The target is a plasmid stabilization system protein from Planctomycetaceae.

Target sequence: MKYPIEYTEPAKNDIEEAVRWWRDHRSPAEASKWLAEIEIKINKTLSSDPERLPLAPESDLSPYGLRQLMFGLGRRLTHRIVFTIRDGKVFILRVRHAARKDLTQDDLN

Starting nanobody, numbered sequentially along the chain: EVQLVESGGGVVQPGGSLRLSCVASRITSNLWLMAWYRQTPGNQRDWLATILGKDITDYADSVKGRFTVSRDNAKNTVYLQMNSLRPEDTALYYCRDGLNDYWGQGTLVTVSS

Co-folded model of the target and the binder:
């Protein structure tokens, strides 16, 4: 079964901010690679079997639960993709650097 | 369902210009992450340009400075402006919606004298 994937506006903004960070602090080439690889990871991992991903520490903030997918270039996982599964769809809620504090309800709205 | 339709291809002389359009009929996360590719017979599709959000763009080295991607949300359209065209730019050009991996059917560009 293939799950449609939708991105919230906060998740889109998070991705744009990350791409700008890579361009400013590393290189345009690394920013392009990060964007291409996170898109592939989300589509391949979350479209087919999203329930296998572990619950996020903040899962109680949603009646549907929150799950997370860790992502990074190479071996170091630098970002967490926070999502929920609802009505047969995957909703990407946030894409945060892994070192940032846990989400609050305001971060999900 | 979502449909992407490319147009604007044609025959042009070397050094000429074309503007390709990619019109989206029903994209719910419309046009946020869009890209252009091209393909010659017997080869894989080559990435050319990406537009992310309002103004984040990136280009393959082979087209930097000659091609420009842009978006008009009011028309649900992404454009590829191609200048200083060369014979090696001859290909079938595709647009792609990266969020849901949708592709158009392509528009043919031929650059020959």
């Amino acid at each position: 079964m293939k799950y449609p994937i939708e991105y919230t506006e906060p998740a889109k903004n998070d991705i744009e901010e990350a791409v700008r960070w890579w361009r400013d602090h590393r290189s345009p080439a690394e920013a392009s690679k990060w964007l291409a690889e996170i898109e592939i990871k989300i589509n391949k991992t979350l479209s087919s079997d999203p329930e296998r991903l572990p619950l996020a520490p903040e899962s109680d903030l949603s009646p549907y639960g929150l799950r997370q997918l860790m992502f990074g270039l190479g071996r170091r996982l630098t970002h967490r993709i926070v999502f929920t599964i609802r009505d047969g769809k995957v909703f990407i809620l946030r894409v945060r650097h892994a070192a940032r504090k846990d989400l609050t309800q305001d971060d999900l709205n | 369902e979502v449909q992407l339709v490319e147009s604007g291809g044609g025959v042009v002389q070397p050094g000429g210009s074309l503007r390709l359009s990619c019109v989206a009929s029903r994209i719910t996360s419309n046009l946020w992450l869009m890209a252009w590719y091209r393909q010659t017979p017997g080869n894989q599709r080559d990435w050319l340009a990406t537009i992310l959000g309002k103004d984040i763009t990136d280009y393959a080295d082979s087209v930097k400075g000659r091609f420009t991607v842009s978006r008009d949300n009011a028309k649900n359209t992404v454009y590829l402006q191609m200048n200083s065209l060369r014979p090696e730019d001859t290909a079938l050009y595709y647009c792609r919606d990266g969020l849901n991996d949708y592709w158009g059917q392509g528009t043919l560009v031929t650059v020959s004298s």

All structures here are computer models, and every effect on binding is predicted from them rather than measured.

The first variant changes the binder's I to R at position 56, in CDR2, and R to T at position 96, in CDR3. I56 rests against the target's E16 and R20, and R96 forms a salt bridge with its E39. The variant is predicted to bind far worse than the starting design, which remains the incumbent. No reliable binding pose emerges, so the cause is uncertain. The swaps may put a positive charge near the target's R20 while removing a favorable charge pair elsewhere.

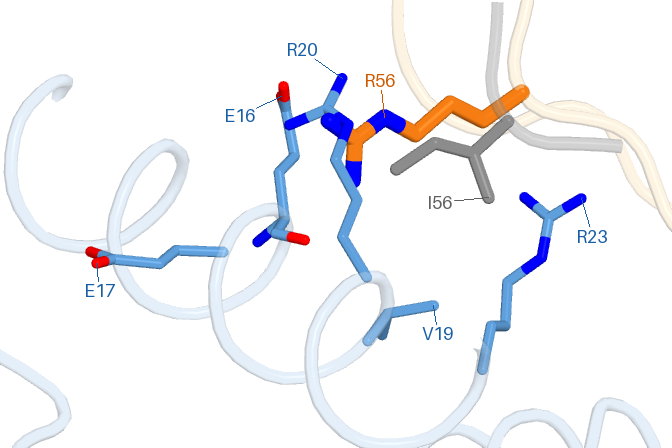
I to R at position 56, laid onto the earlier pose near target E16, R20 and R23, with the old side chain gray, the new one orange and target residues blue. Here and below, any dashes link polar atoms that lie close in one sampled model; the discussion ignores those that don't recur across predictions.

The next variant swaps D to I at position 58, Y to L at position 59 and L to F at position 99. D58 hydrogen-bonds to the target's S32, Y59 has no consistent contact, and L99 lies against the target's Y7. This combination is superior by the score and becomes the incumbent.

I58 nestles among the target's V19, R23, P28 and A31, L59 grazes its P28, and F99 still meets its Y7. The binder's framework W47 now reaches target S32, and the backbone of binder T57 hydrogen-bonds to target R23. A hydrocarbon side chain probably suits this largely nonpolar patch better than a carboxylate, though the three swaps share the credit.

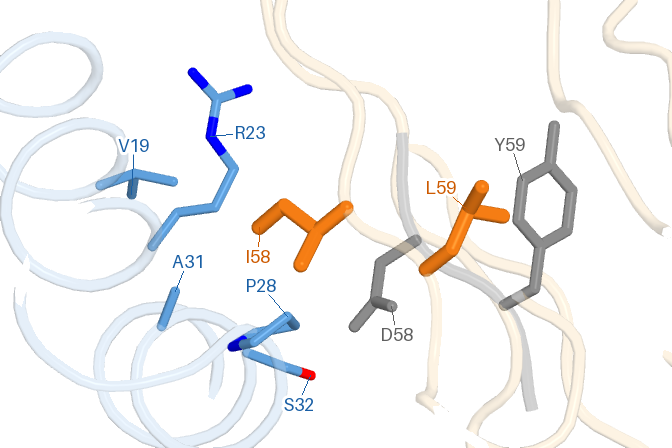
D to I at position 58 and Y to L at position 59, with target V19, R23, P28, A31 and S32.

Now I to A at position 56 is paired with I to F at position 58. The old side chains cover the target's E16 and R20 and the patch around its V19, respectively. Predicted binding is much weaker, and both swaps are dropped. A56 only brushes target R20 and R23, while F58 keeps the patch and adds S32. Alanine may leave too little packing, or the ring may fit poorly despite its contacts.

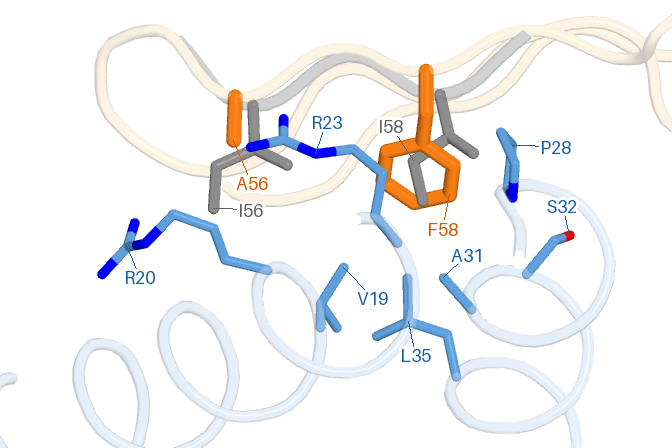
I to A at position 56 and I to F at position 58, near target V19, R20, R23 and S32.

Three CDR2 swaps follow: L to M at position 52, T to N at position 57 and I to T at position 58. L52 touches the target's E16 and V19, T57 makes the backbone bond to its R23, and I58 fills the neighboring patch. By the score, the variant is far inferior to the incumbent. M52 gains target I15 and L35, but N57 loses the hydrogen bond and T58 retains only R23. Giving up nonpolar coverage at position 58 is a plausible cost.

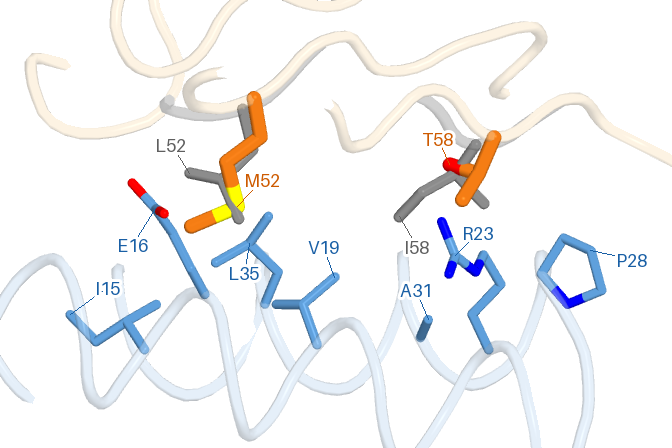
L to M at position 52 and I to T at position 58, with target I15, V19, R23 and L35.

Another variant carries I to L at position 56, where the binder leans on target E16 and R20, and G to A at position 98, where it skims target E39. The score is essentially unchanged, so the incumbent stays. L56 adds target V19, and A98 remains peripheral. The salt bridges from binder D55 and R96 disappear, as does the contact of binder I58 with target P28, suggesting that these are dispensable or offset by the new packing.

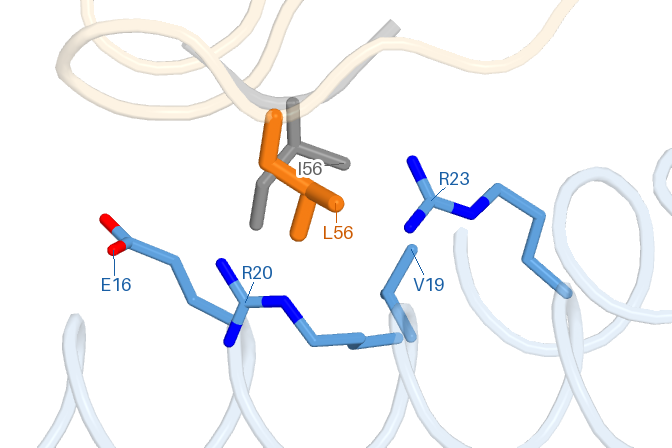
I to L at position 56, beside target E16, V19, R20 and R23.

In CDR1, W to F at position 32 is tried along with I to Y at position 58 in CDR2. W32 lies on the target's K12 and I15 and hydrogen-bonds to its E16, while I58 occupies the V19 patch. The pair is predicted to bind worse and is set aside.

F32 keeps the packing, but its ring cannot donate the hydrogen bond. Y58 holds only target A31 and S32, and the contacts of binder W47 and T57 are lost. New packing by binder L33, L52 and I56 apparently fails to compensate.

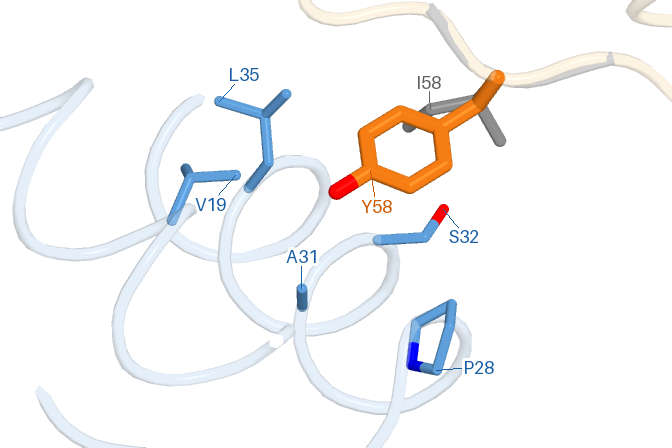
I to Y at position 58, with the old binder laid onto the new pose near target V19, A31 and S32.

The same sites next receive W to I at position 32 and I to V at position 58, replacing the indole bonded to target E16 and the side chain on target V19, R23, P28 and A31. The result is greatly inferior by the score, and the incumbent stands. The model yields no trustworthy pose to explain it, although both swaps shrink nonpolar side chains and I32 cannot replace the indole's hydrogen bond.

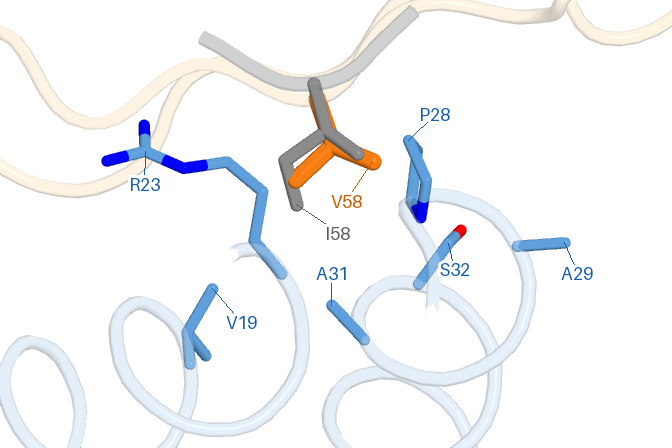
I to V at position 58, with target V19, R23, P28 and A31.

The following variant takes L to I at position 33, which contacts target L35, and I to V at position 56, which contacts target E16 and R20. It is predicted to bind more tightly and takes over as the incumbent.

I33 stays on target L35, and V56 lightly touches E16, V19, R20 and R23. Binder W32 gains target Y7, while the D55 salt bridge and the contact between binder I58 and target P28 lapse. These compact, branched residues may let the loops settle better, but the contacts give no clear explanation.

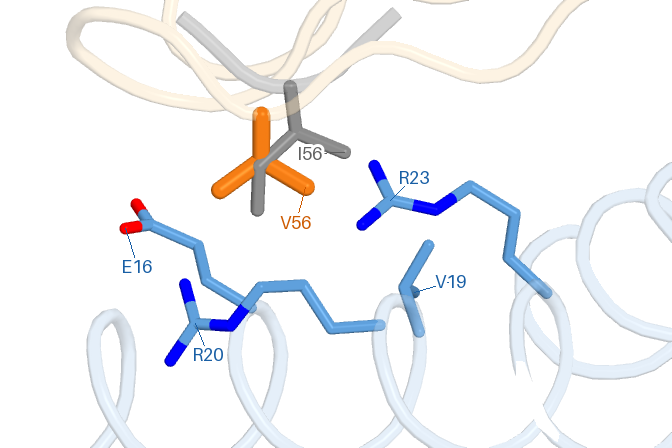
I to V at position 56, among target E16, V19, R20 and R23.

L to F at position 52 comes with G to W at position 98. L52 sits against the target's E16, V19 and L35, and G98 is at the edge of its E39. Predicted binding is far worse, so neither swap is kept. F52 adds target I15 and W98 reaches target A36, yet binder W32 loses its hydrogen bond to target E16. The added bulk may shift the binder out of its preferred fit.

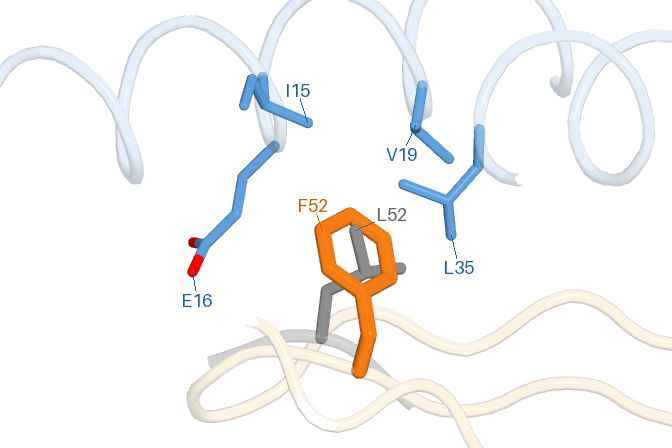
L to F at position 52, next to target I15, E16, V19 and L35.

Next come T to S at position 50 and G to S at position 98, whose old residues make only glancing contact with target L35 and E39, respectively. The variant is predicted to bind better, making it the new incumbent. S50 has no persistent target contact, and S98 still just grazes target E39. The contacts do not account for the gain, which might reflect loop shape or extra room at the interface.

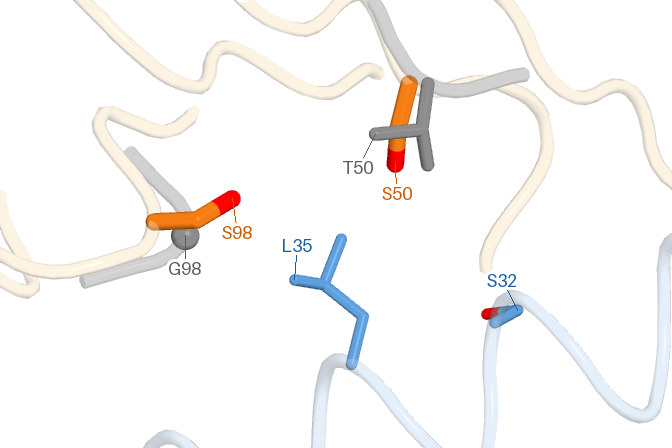
T to S at position 50 and G to S at position 98, with target S32 and L35.

G to D at position 53 is then combined with I to M at position 58. G53 brushes the target's E16, and I58 now contacts its V19, R23, A31 and S32. This variant is inferior by the score and is discarded. M58 preserves those contacts and binder R96 regains its salt bridge, but D53 brings a negative charge close to target E16. Repulsion is the likely problem, although the more flexible methionine could contribute.

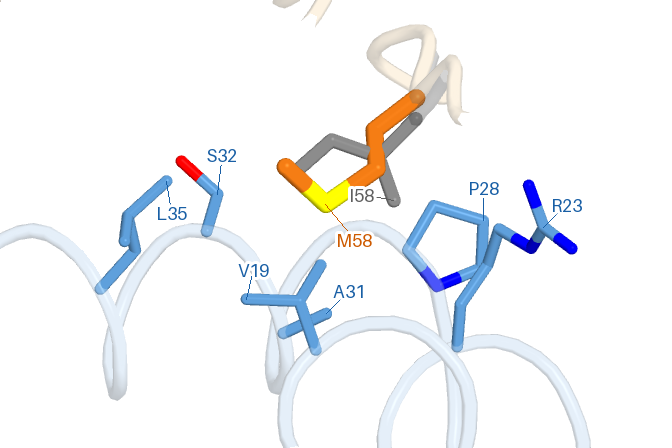
I to M at position 58, with target V19, R23, A31 and S32.

The next swaps are T to Y at position 57, whose backbone bonds to target R23, and R to N at position 96, which scarcely reaches target E39. Predicted binding is about the same, leaving the incumbent in place. Y57 keeps the hydrogen bond, which uses main-chain atoms, and N96 has no lasting contact. This suggests some freedom in both side chains.

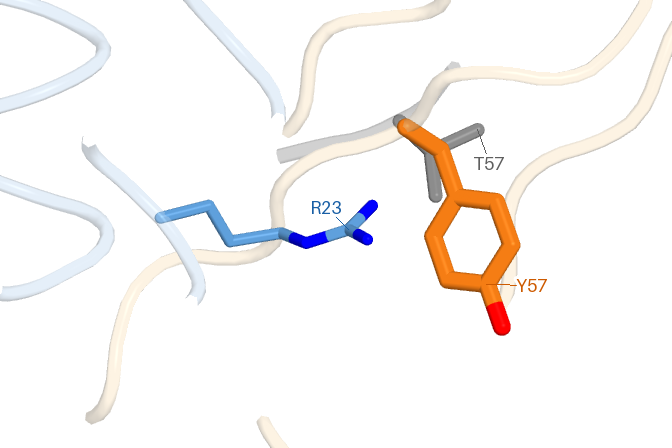
T to Y at position 57, beside target R23.

A further variant has L to F at position 52, I to V at position 58 and L to Y at position 59. L52 and I58 both touch the target's V19, among other residues, while L59 skims its P28. It is predicted to bind much more weakly and is not carried forward. F52 and Y59 retain their predecessors' contacts, but V58 holds only target P28 and S32. Losing V19, R23 and A31 there probably matters, though the ring at position 52 may also fit badly.

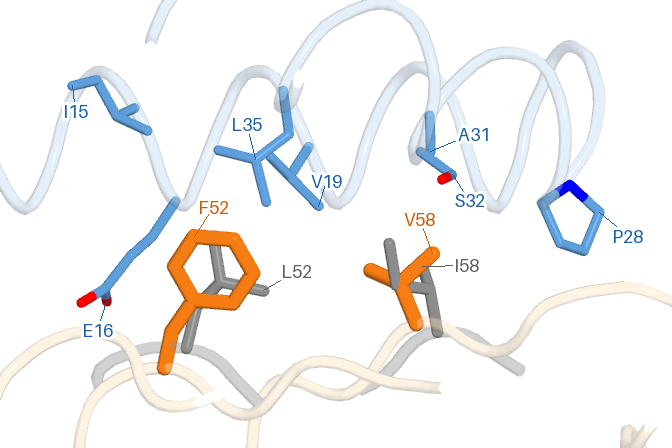
L to F at position 52 and I to V at position 58, with target E16, V19, P28 and S32.

I to R at position 33 is tried with R to K at position 96. I33 rests on the target's L35, and R96 lies at the fringe of its E39. The score ranks this variant far below the incumbent. R33 still touches target L35, hydrogen-bonds to its backbone and forms a salt bridge with E39, while K96 makes no regular contact. Stripping water from a charged group beside a leucine may cost more than the new bonds repay.

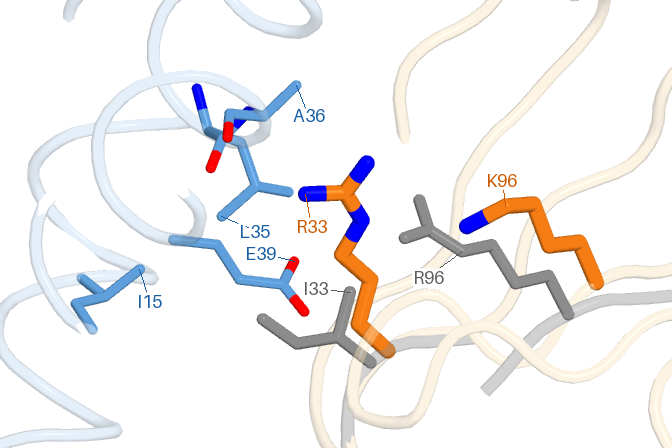
I to R at position 33 and R to K at position 96, near target L35 and E39.

Another pair is G to A at position 53, just touching target E16, and F to N at position 99, which spans target Y7, L35 and E39. Binding is predicted to be weaker, and the incumbent is retained. A53 stays marginal. N99 keeps target Y7 and makes a backbone hydrogen bond to E39 but loses L35, while binder I58 trades target R23 for P28. The lost aromatic surface is a likely cause, though position 53 may also prefer glycine.

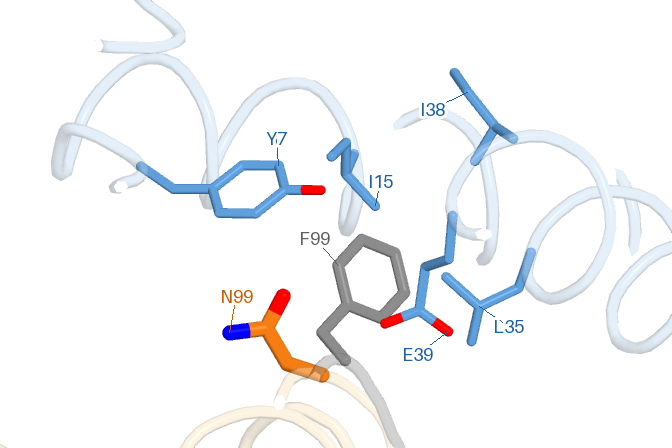
F to N at position 99, with target Y7, L35 and E39.

Then I to F at position 33 joins T to I at position 57 and S to A at position 98. The old residues contact the target's L35, R23 and, faintly, E39. This variant is predicted to bind far worse and is dropped. Each new residue keeps the same partner, and binder V56 and I58 gain some packing, but binder W32 loses target Y7 and I58 loses target S32. The ring at position 33 may displace its neighbors, although the contacts leave the size of the drop unexplained.

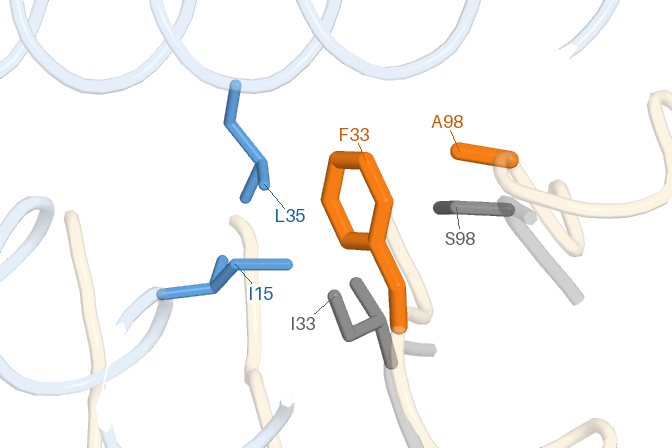
I to F at position 33 and S to A at position 98, with target I15 and L35.

The best design overall is the incumbent carrying I33, S50, V56, I58, L59, S98 and F99. It is predicted to bind far better than the starting nanobody, with a confidently modelled interface.

Final sequence: EVQLVESGGGVVQPGGSLRLSCVASRITSNLWIMAWYRQTPGNQRDWLASILGKDVTILADSVKGRFTVSRDNAKNTVYLQMNSLRPEDTALYYCRDSFNDYWGQGTLVTVSS

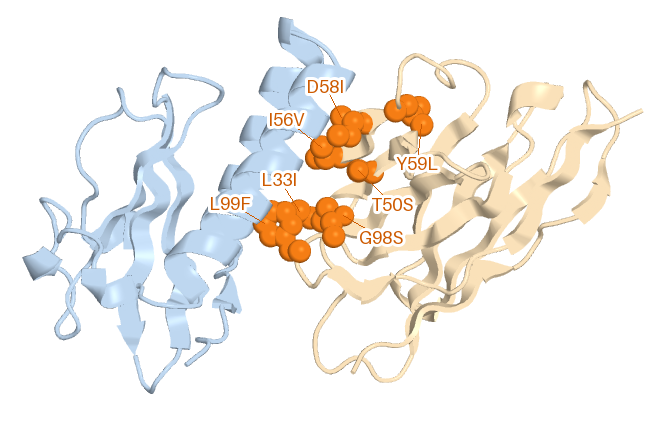
The whole final complex, with the target pale blue, the binder pale orange and side chains that differ from the start as orange spheres.

The predictions favor a binder that covers this target's helical face with closely fitting nonpolar side chains. Binder W32 lies on target Y7, K12 and I15 and hydrogen-bonds to E16, while F99 spans target Y7, L35 and E39. Medium aliphatic residues suit position 33, against target L35, and position 52, against target E16, V19 and L35. Isoleucine is favored at position 58, on target V19, R23, A31 and S32, and valine works at position 56, against target R20. Supporting contacts come from binder W47 on target S32, the backbone of position 57 bonded to target R23, and D55 paired with target R20. Small residues are favored at positions 50, 53 and 98.

Because the swaps come in groups, the cautions are inferences. The predictions disfavor rings at positions 33, 52 and 58, smaller residues at positions 32, 58 and 99, arginine at position 33 or 56, and an acid beside the target's E16. They favor preserving the nonpolar fit over adding bulk or salt bridges.